# Substitutions in a minibinder against pantothenate synthetase

The target is bacterial pantothenate synthetase.

Target sequence: MLVCNTISEIRAFVREARSKGRSIGFVPTMGYLHEGHLELMRRAKERCDTVVISIFVNPTQFGPNEDYDRYPRDLERDARLAGQVGVDAIFNPSVEEMYPAGYCTYVDVERLTGKLCGLSRPGHFRGVCTVVTKLFNIVKPDYAFFGQKDAQQALVIKRMAADLNMDLEVITVPTVREADGLAMSSRNVYLDPEQRRAALVLSRSLEKAGEAFRAGERDASKLRQMVLDMIKAEPLANIDYVEIYSYPELEPLDQINGPALLALAVKIGQTRLIDNAILGQL

Starting binder sequence: VFDDSNNPQDQIPNFLMYLQTDLKDDPEAYKEYEEFLSKHKEKLKKIGESDKKEAAKLFLEFMEENKDFFKKYFGKEDKSYEEIIKVLKSYIQ

This is the structural model for those sequences.
């Protein structure tokens, strides 16, 4: 496994792989790897001949009140974990390599970024879109892999790649789940046994909406209300939102005629959990 | 950025997930980790119910109270252990 610290080094690696007819899969990360990152890398290895990851803590996506300087960094550990799952190269640039003095170019995606989590993190998606565009132009992958758990980020990146005519496919990897269907999250450690049982209402309500959709229900309000009613029946649950949008456009719907994103956020006690499903896409 | 770990308020639970990821390929260590979490469920719940400043204080106390466990799996010179302590202290007056 090769570790590249410069754009020139990773470009040389990718050119060599392409000269041998190898496909390139790409997983961009900020490092501090956990099982969610490793799953993305496994899916990339299954689909691509060569897998590249990036490890770069992007300063431009951190707000003034966020902890950029304190973000954990351990390249030796991350390289060991990436190597164990079969990653072929790591691009680990400095901030100066990515953003030299006088850097003045940015990428924004409008409308999609003003919904869901984007309301609480101004400037975040501009930072994400900018660094991802740079990384895609540096690595030039055939496939890039993102987790479905952050559906908005994945959609923003898919929309950006389509609108800019980037010659790659953005793949969303299904959310990693525990055996009972609970979406894996670091925050699950805070749930006591009663709260852990109650948290299943998130995945179960999504399953019920999916069943109704497959049985022919197309009224977004009816599906949304079904999910609301199931979650409200759980005494430990306090709804933040339940929303259905067109997928991938994230536009309001009355009738579901194509794919739709059903996204929810629920507090179980004091722990805020999120989950989602795509209706009409298998 | 490309995962949910860049939220500053999630750094405490991400530290535990980071440790879990390191131990998953050592069955004896992983079993000890799971037993440790189970034993301390109520403290972890209290930490999760707290705001950022109080959560940081409670988790520092938790790490000190369980120093032998954390030292066993991070070692004396583990960069990640010291970095997490530094981050937690930055949230306390």
């Amino acid at each position: 496994m090769l570790v590249c610290n410069t754009i020139s080094e990773i470009r040389a690696f990718v050119r060599e792989a392409r000269s041998k007819g190898r496909s390139i899969g790409f997983v961009p990360t900020m490092g501090y790897l956990h099982e969610g990152h490793l799953e993305l890398m496994r899916r990339a290895k299954e689909r691509c001949d060569t897998v590249v990851i990036s490890i770069f803590v992007n300063p431009t996506q951190f707000g003034p009140n966020e902890d950029y300087d304190r973000y954990p960094r351990d390249l030796e550990r991350d390289a060991r974990l990436a190597g164990q799952v079969g990653v072929d190269a790591i691009f680990n640039p400095s901030v100066e390599e990515m953003y030299p003095a006088g850097y003045c170019t940015y990428v924004d995606v409008e409308r999609l970024t003003g919904k869901l989590c984007g309301l609480s993190r101004p400037g975040h998606f501009r930072g994400v879109c900018t660094v991802v565009t740079k990384l895609f132009n540096i690595v030039k992958p055939d496939y890039a892999f993102f987790g479905q758990k952050d559906a908005q980020q994945a959609l923003v990146i898919k929309r950006m790649a389509a609108d800019l005519n980037m010659d790659l496919e953005v793949i969303t990897v299904p959310t990693v789940r525990e055996a009972d269907g609970l979406a894996m999250s670091s925050r699950n450690v805070y749930l006591d046994p009663e709260q852990r049982r109650a948290a299943l209402v998130l995945s179960r309500s999504l399953e019920k909406a999916g069943e109704a959709f497959r049985a022919g229900e197309r009224d977004a309000s009816k599906l949304r209300q079904m999910v609301l009613d199931m979650i409200k029946a759980e005494p430990l649950a306090n709804i933040d939102y339940v929303e259905i949008y067109s997928y991938p456009e994230l536009e309001p719907l009355d009738q579901i005629n194509g794919p739709a994103l059903l996204a929810l956020a629920v507090k179980i006690g004091q722990t805020r959990l999120i989950d989602n499903a795509i209706l009409g896409q298998l | 950025v490309f995962d949910d770990s860049n939220n500053p308020q999630d750094q405490i639970p991400n530290f535990l997930m980071y440790l879990q990821t390191d131990l998953k390929d050592d069955p004896e260590a992983y079993k000890e980790y799971e037993e440790f979490l189970s034993k301390h469920k109520e403290k972890l719940k209290k930490i999760g119910e707290s705001d950022k400043k109080e959560a940081a204080k409670l988790f520092l106390e938790f790490m000190e109270e369980n120093k032998d466990f954390f030292k066993k799996y991070f070692g004396k010179e583990d960069k990640s252990y010291e970095e997490i302590i530094k981050v937690l202290k930055s949230y306390i007056q």

All structures are modeled, and every effect on binding is a prediction drawn from them, not a measurement.

1. Asp10Gln replaces an aspartate in binder helix 1 that forms a salt bridge with target Arg187. With this substitution, the binder is expected to bind far less tightly than the starting design. The mutant cannot be placed reliably on the target. A neutral amide probably cannot stand in for the carboxylate opposite the arginine, and Asp10 stays.

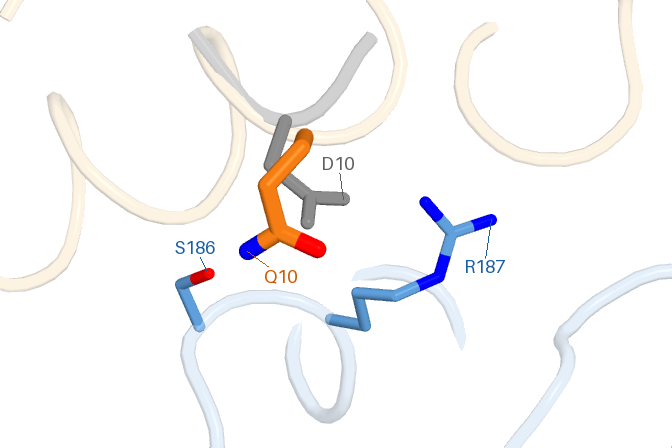
Asp10Gln is overlaid on the earlier pose, with the old side chain gray, the new one orange, and target Ser186 and Arg187 blue. These views use one predicted model apiece and draw its polar contacts as dashes; only those that persist from model to model count as bonds in the text.

2. Glu83Leu changes a helix 4 residue that grazes target Pro72 and Arg73. Where it is made, predicted affinity is essentially preserved. Leucine rests more fully against both residues, but this added contact seems to be worth little, and the starting design is retained.

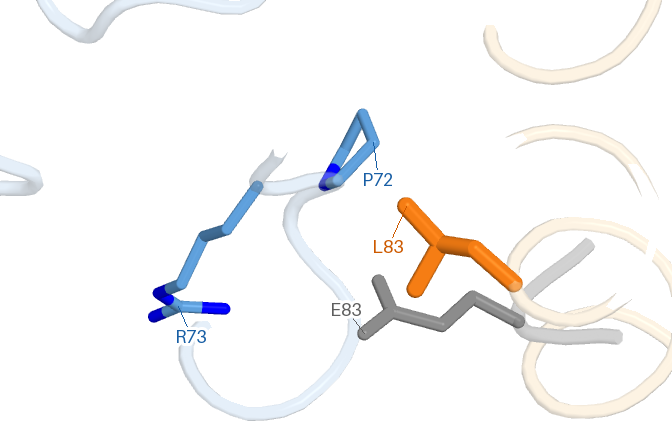
Glu83Leu is shown beside target Pro72 and Arg73.

3. Gln11Trp alters a helix 1 residue in marginal contact with target Pro72. With tryptophan in place, the modeled binder engages the target about as well as the starting design. The indole lies against Pro72, binder Phe15 reaches target Tyr32, and contact with target Leu81 passes from binder Thr21 to Tyr18. These changes apparently bring no net benefit, and the substitution is not kept.

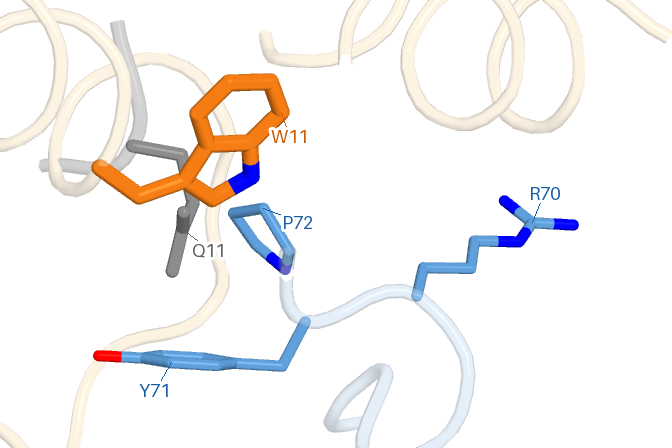
Gln11Trp is shown with target Arg70, Tyr71 and Pro72.

4. Ile12Gln replaces a helix 1 residue that only brushes target Tyr190. The mutant is expected to bind less tightly, and it has no well-defined binding mode. So faint a contact does not explain the loss, although the nonpolar side chain might support the binder's own fold. Ile12 remains.

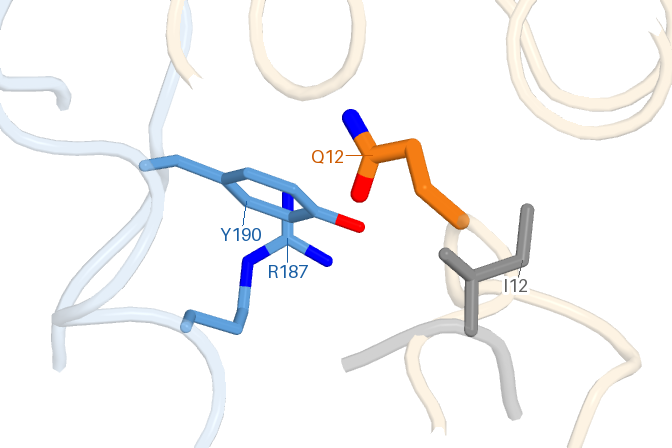
Ile12Gln is overlaid on the earlier pose near target Arg187 and Tyr190.

5. Met17Asn + Val87Glu changes a helix 1 methionine lying against target His34 and Ser186, and a helix 4 valine just within reach of target Arg70. Where both are made, predicted affinity falls sharply. No dependable bound structure emerges, and the pair is dropped. A short, polar asparagine may fail to cover the surface that methionine does, but neither substitution is tested alone.

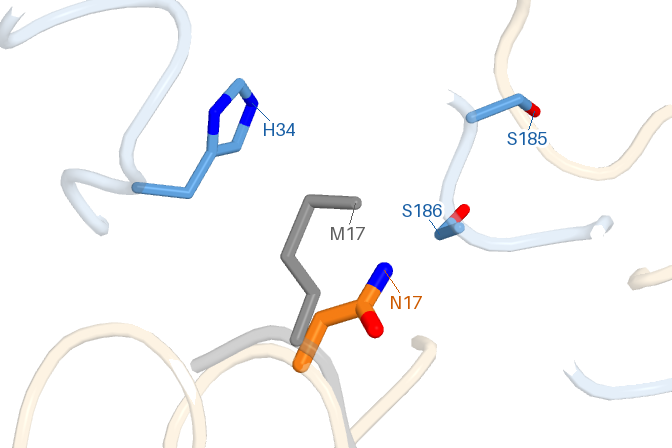
Met17Asn is overlaid on the earlier pose beside target His34, Ser185 and Ser186.

6. Gln20Arg alters a helix 1 residue with no persistent target contact. With arginine in place, the target is predicted to be engaged far better than by the starting design. Arg20 forms a salt bridge with target Glu178, while binder Asn14 and Met17 gain contacts with target Tyr32 and Met184, respectively. The long, cationic side chain probably helps by reaching an acidic site that glutamine leaves unused. This mutant becomes the best design so far.

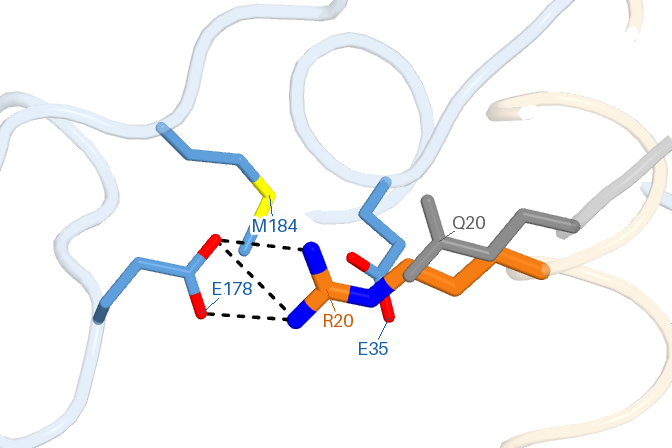
Gln20Arg is shown with target Glu35, Glu178 and Met184.

7. Pro13Tyr replaces a helix 1 proline seated against target Ser186 and Tyr190. With this substitution, the binder is expected to bind much less tightly than the best design so far. Its position on the target becomes uncertain, plausibly because the aromatic ring is too large for a spot where the helix approaches closely. The substitution is discarded.

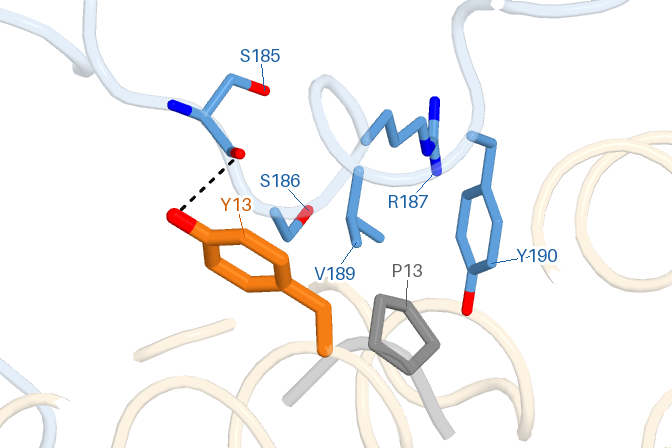
Pro13Tyr is shown among target Ser186, Arg187, Val189 and Tyr190.

8. Glu83Trp changes the helix 4 glutamate, which here lightly touches target Arg73. Where it is made, computed affinity holds roughly steady. Trp83 meets target Pro72 and hydrogen-bonds to the backbone of target Arg70, while binder Asn14 loses its contact with target Tyr32. As with leucine, extra contact here seems to add little, and Glu83 stays.

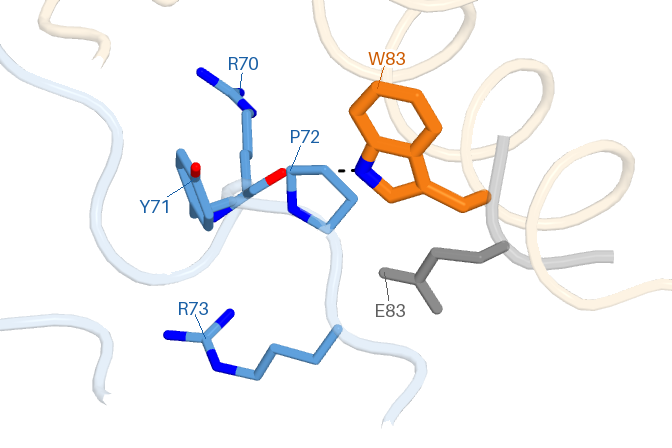
Glu83Trp is shown alongside target Arg70, Tyr71, Pro72 and Arg73.

9. Pro13Ala + Tyr18Arg changes two helix 1 residues. The proline sits against target Ser186 and Tyr190; the tyrosine touches target Tyr32, Leu33, Arg77 and Leu81 and hydrogen-bonds to Asp78. With both in place, modeled engagement is better than for the best design so far, and both are carried forward. Ala13 keeps the proline's contacts. Arg18 forms a salt bridge with Asp78, hydrogen-bonds to the Leu33 backbone and retains most of the packing, though it lies near the like-charged Arg77. Binder Asp22 loses its salt bridge to target Arg80. The new charge pair may outweigh these costs, or alanine may suit the helix better; the contributions cannot be separated.

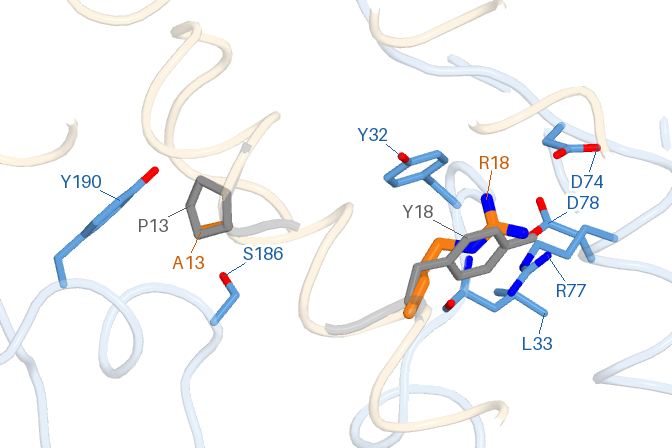
Pro13Ala + Tyr18Arg is shown with target Tyr32, Leu33, Arg77, Asp78, Ser186 and Tyr190.

10. Lys41Ile replaces a helix 2 lysine that hydrogen-bonds to the backbone of target Val189. Where it is made, predicted affinity climbs. Ile41 nestles against target Leu191 and Asp192, suggesting that nonpolar packing suits this loop better than the hydrogen bond does. The binder's N-terminus may also contribute, as Val1, Phe2 and Asp3 gain contacts with target Pro28, Val128 and His34, respectively. This mutant is now the best design so far.

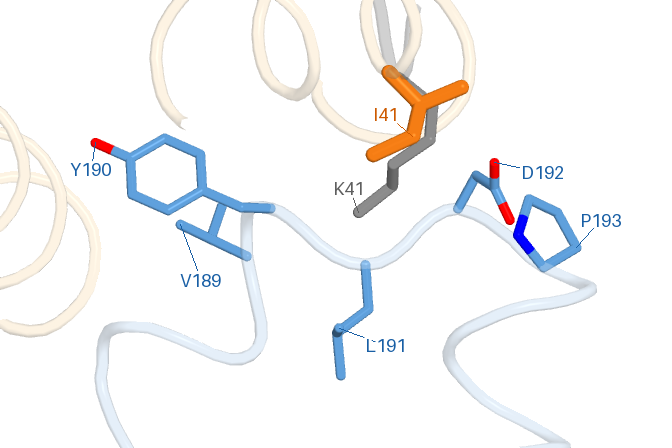
Lys41Ile is shown next to target Val189, Leu191 and Asp192.

11. Asp22Ile changes a helix 1 aspartate that is salt-bridged to target Arg77. The binder is expected to bind less tightly. Isoleucine finds no lasting partner, and the binder shifts, losing the hydrogen bond from its Gln11 to the backbone of target Arg70. The charge pair probably helps hold helix 1 in position, and Asp22 is retained.

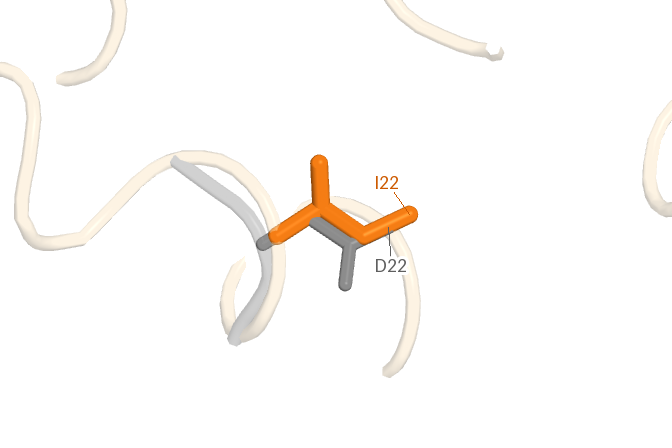
Asp22Ile is shown with the earlier binder overlaid on the new pose and no target residue near enough to draw.

12. Asp4Leu + Asp22Ile replaces aspartates in the N-terminal loop and helix 1 that pair with target Arg121 and Arg77, respectively. With both in place, predicted engagement is far worse than for the best design so far. Leu4 lies against target Met30 and Phe62, Ile22 again lacks a stable contact, and the binder moves. Because the loss exceeds that from Asp22Ile alone, leucine's packing probably fails to make up for the Arg121 salt bridge. Neither substitution is kept.

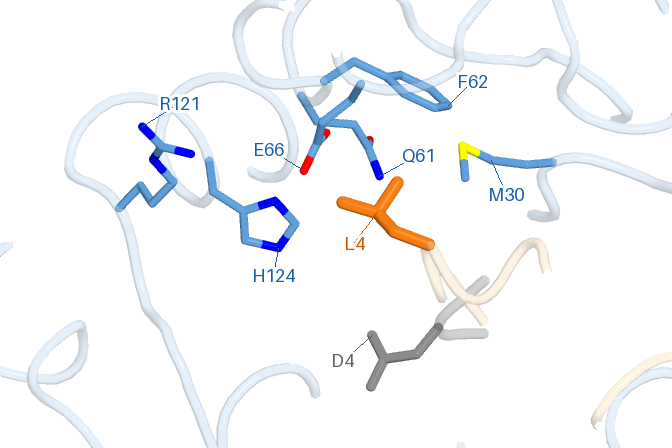
Asp4Leu is shown with target Met30, Phe62 and Arg121.

13. Val1Met alters the binder's first residue, which touches target His37 and Leu40 and shares a backbone hydrogen bond with Pro28. The mutant is expected to bind about as tightly. Met1 only skims target His37 and Gln153, and binder Asp3 loses its hydrogen bonds to target His34 and His37. New hydrogen bonds from binder Ser5 to target Arg187 and from binder Asn6 to the target Asp67 backbone may compensate. Val1 stays.

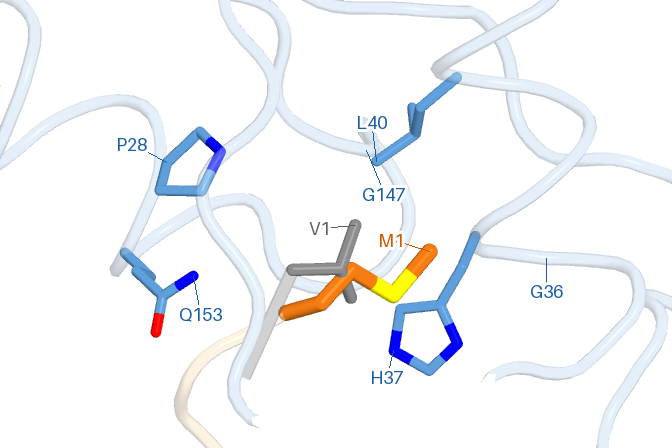
Val1Met is shown near target Pro28, His37, Leu40 and Gln153.

14. Leu23Val shortens a helix 1 side chain that makes no consistent contact with the target. Where it is made, computed affinity is largely unchanged. Valine likewise stays clear of the target, which probably accounts for the result. The substitution is not adopted.

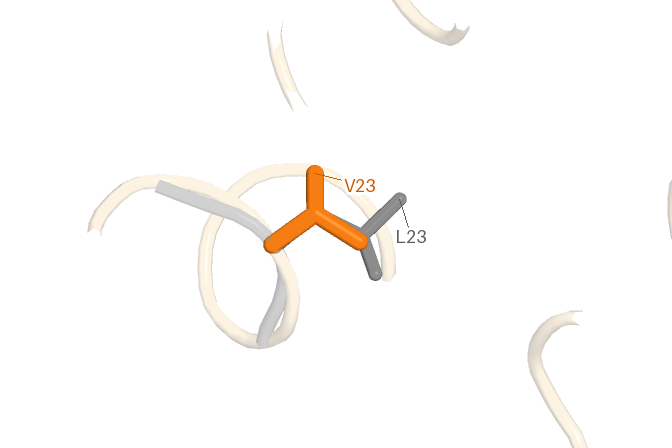
Leu23Val is shown with no target residue in drawing range.

15. Arg20His + Glu83Trp changes the helix 1 arginine, now salt-bridged to target Glu35 and Glu178, and the helix 4 glutamate that grazes target Tyr71, Pro72 and Arg73. With both in place, the modeled binder engages the target worse than the best design so far. His20 touches target Met184 but forms neither salt bridge. Trp83 spreads over target Asp69 through Pro72, and binder Val1 and Phe2 lose some contacts. Since Glu83Trp alone is neutral in an earlier background, the shorter, mostly uncharged histidine is the likelier cause. The pair is dropped.

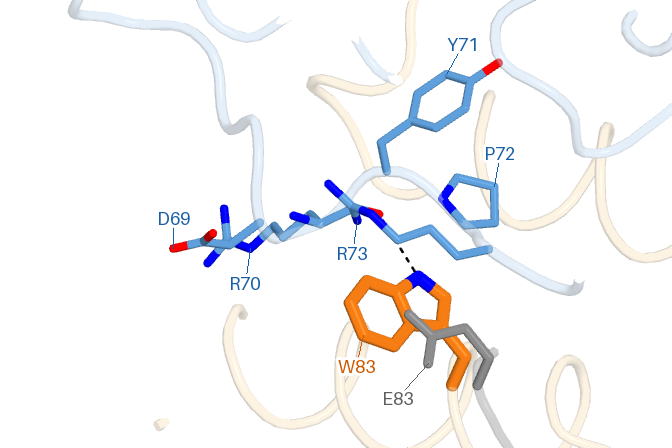
Glu83Trp is shown with target Asp69 through Arg73.

16. Phe2Trp enlarges an N-terminal loop residue lodged among target Pro28, Thr29, Met30, Val128, Val132 and Gln153. With this substitution, the binder is expected to bind roughly as tightly. Trp2 makes only glancing contact with target Met30 and Asp150, perhaps because the indole fits the pocket poorly. New contacts from binder Asn6 to target Phe62 and Asp67, and from binder Gln11 to target Pro72, may offset this. Phe2 is retained.

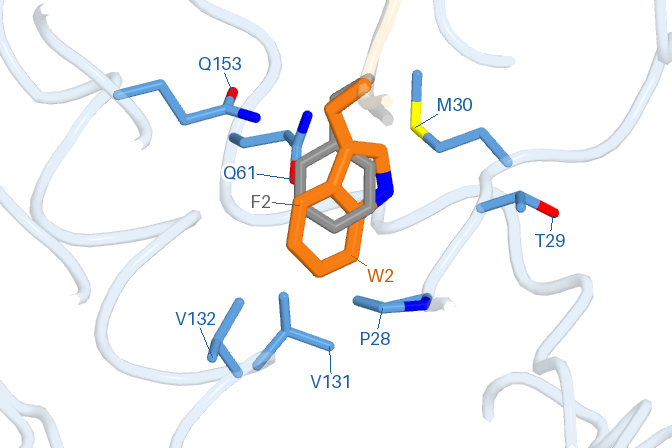
Phe2Trp is shown with target Pro28, Thr29, Met30, Val132 and Gln153.

The best design overall is mutant 10, which carries Pro13Ala + Tyr18Arg + Gln20Arg + Lys41Ile. It is predicted to bind far better than the starting design, and its interface is modeled with confidence.

Final binder sequence: VFDDSNNPQDQIANFLMRLRTDLKDDPEAYKEYEEFLSKHIEKLKKIGESDKKEAAKLFLEFMEENKDFFKKYFGKEDKSYEEIIKVLKSYIQ

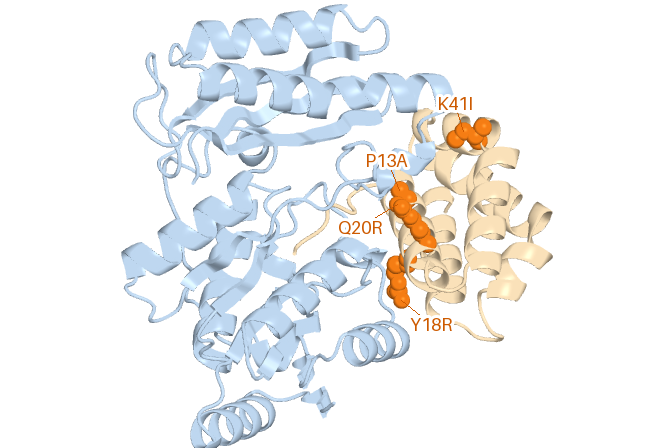
The final complex is shown with the target pale blue, the binder pale orange and the side chains that differ from the start as orange spheres.

The predictions favor a binder whose helix 1 matches the target's charges. They call for aspartates at binder positions 10 and 22, facing target Arg187 and Arg77, and a long cationic side chain at position 20, reaching target Glu35 and Glu178. An acid at loop position 4, opposite target Arg121, probably helps too. Arginine at binder position 18, beside target Asp78, is favored together with a small residue at position 13. Nonpolar side chains are preferred at binder position 41, against target Leu191, at position 12, and possibly at position 17, against target His34 and Ser186.

The changes to avoid, by the same predictions, are neutralizing the charges at binder positions 4, 10, 20 and 22, placing a bulky ring at position 13 and making position 12 polar. Larger or more hydrophobic side chains at binder positions 1, 2, 11 and 83 bring no predicted gain, even where they add contact with the target.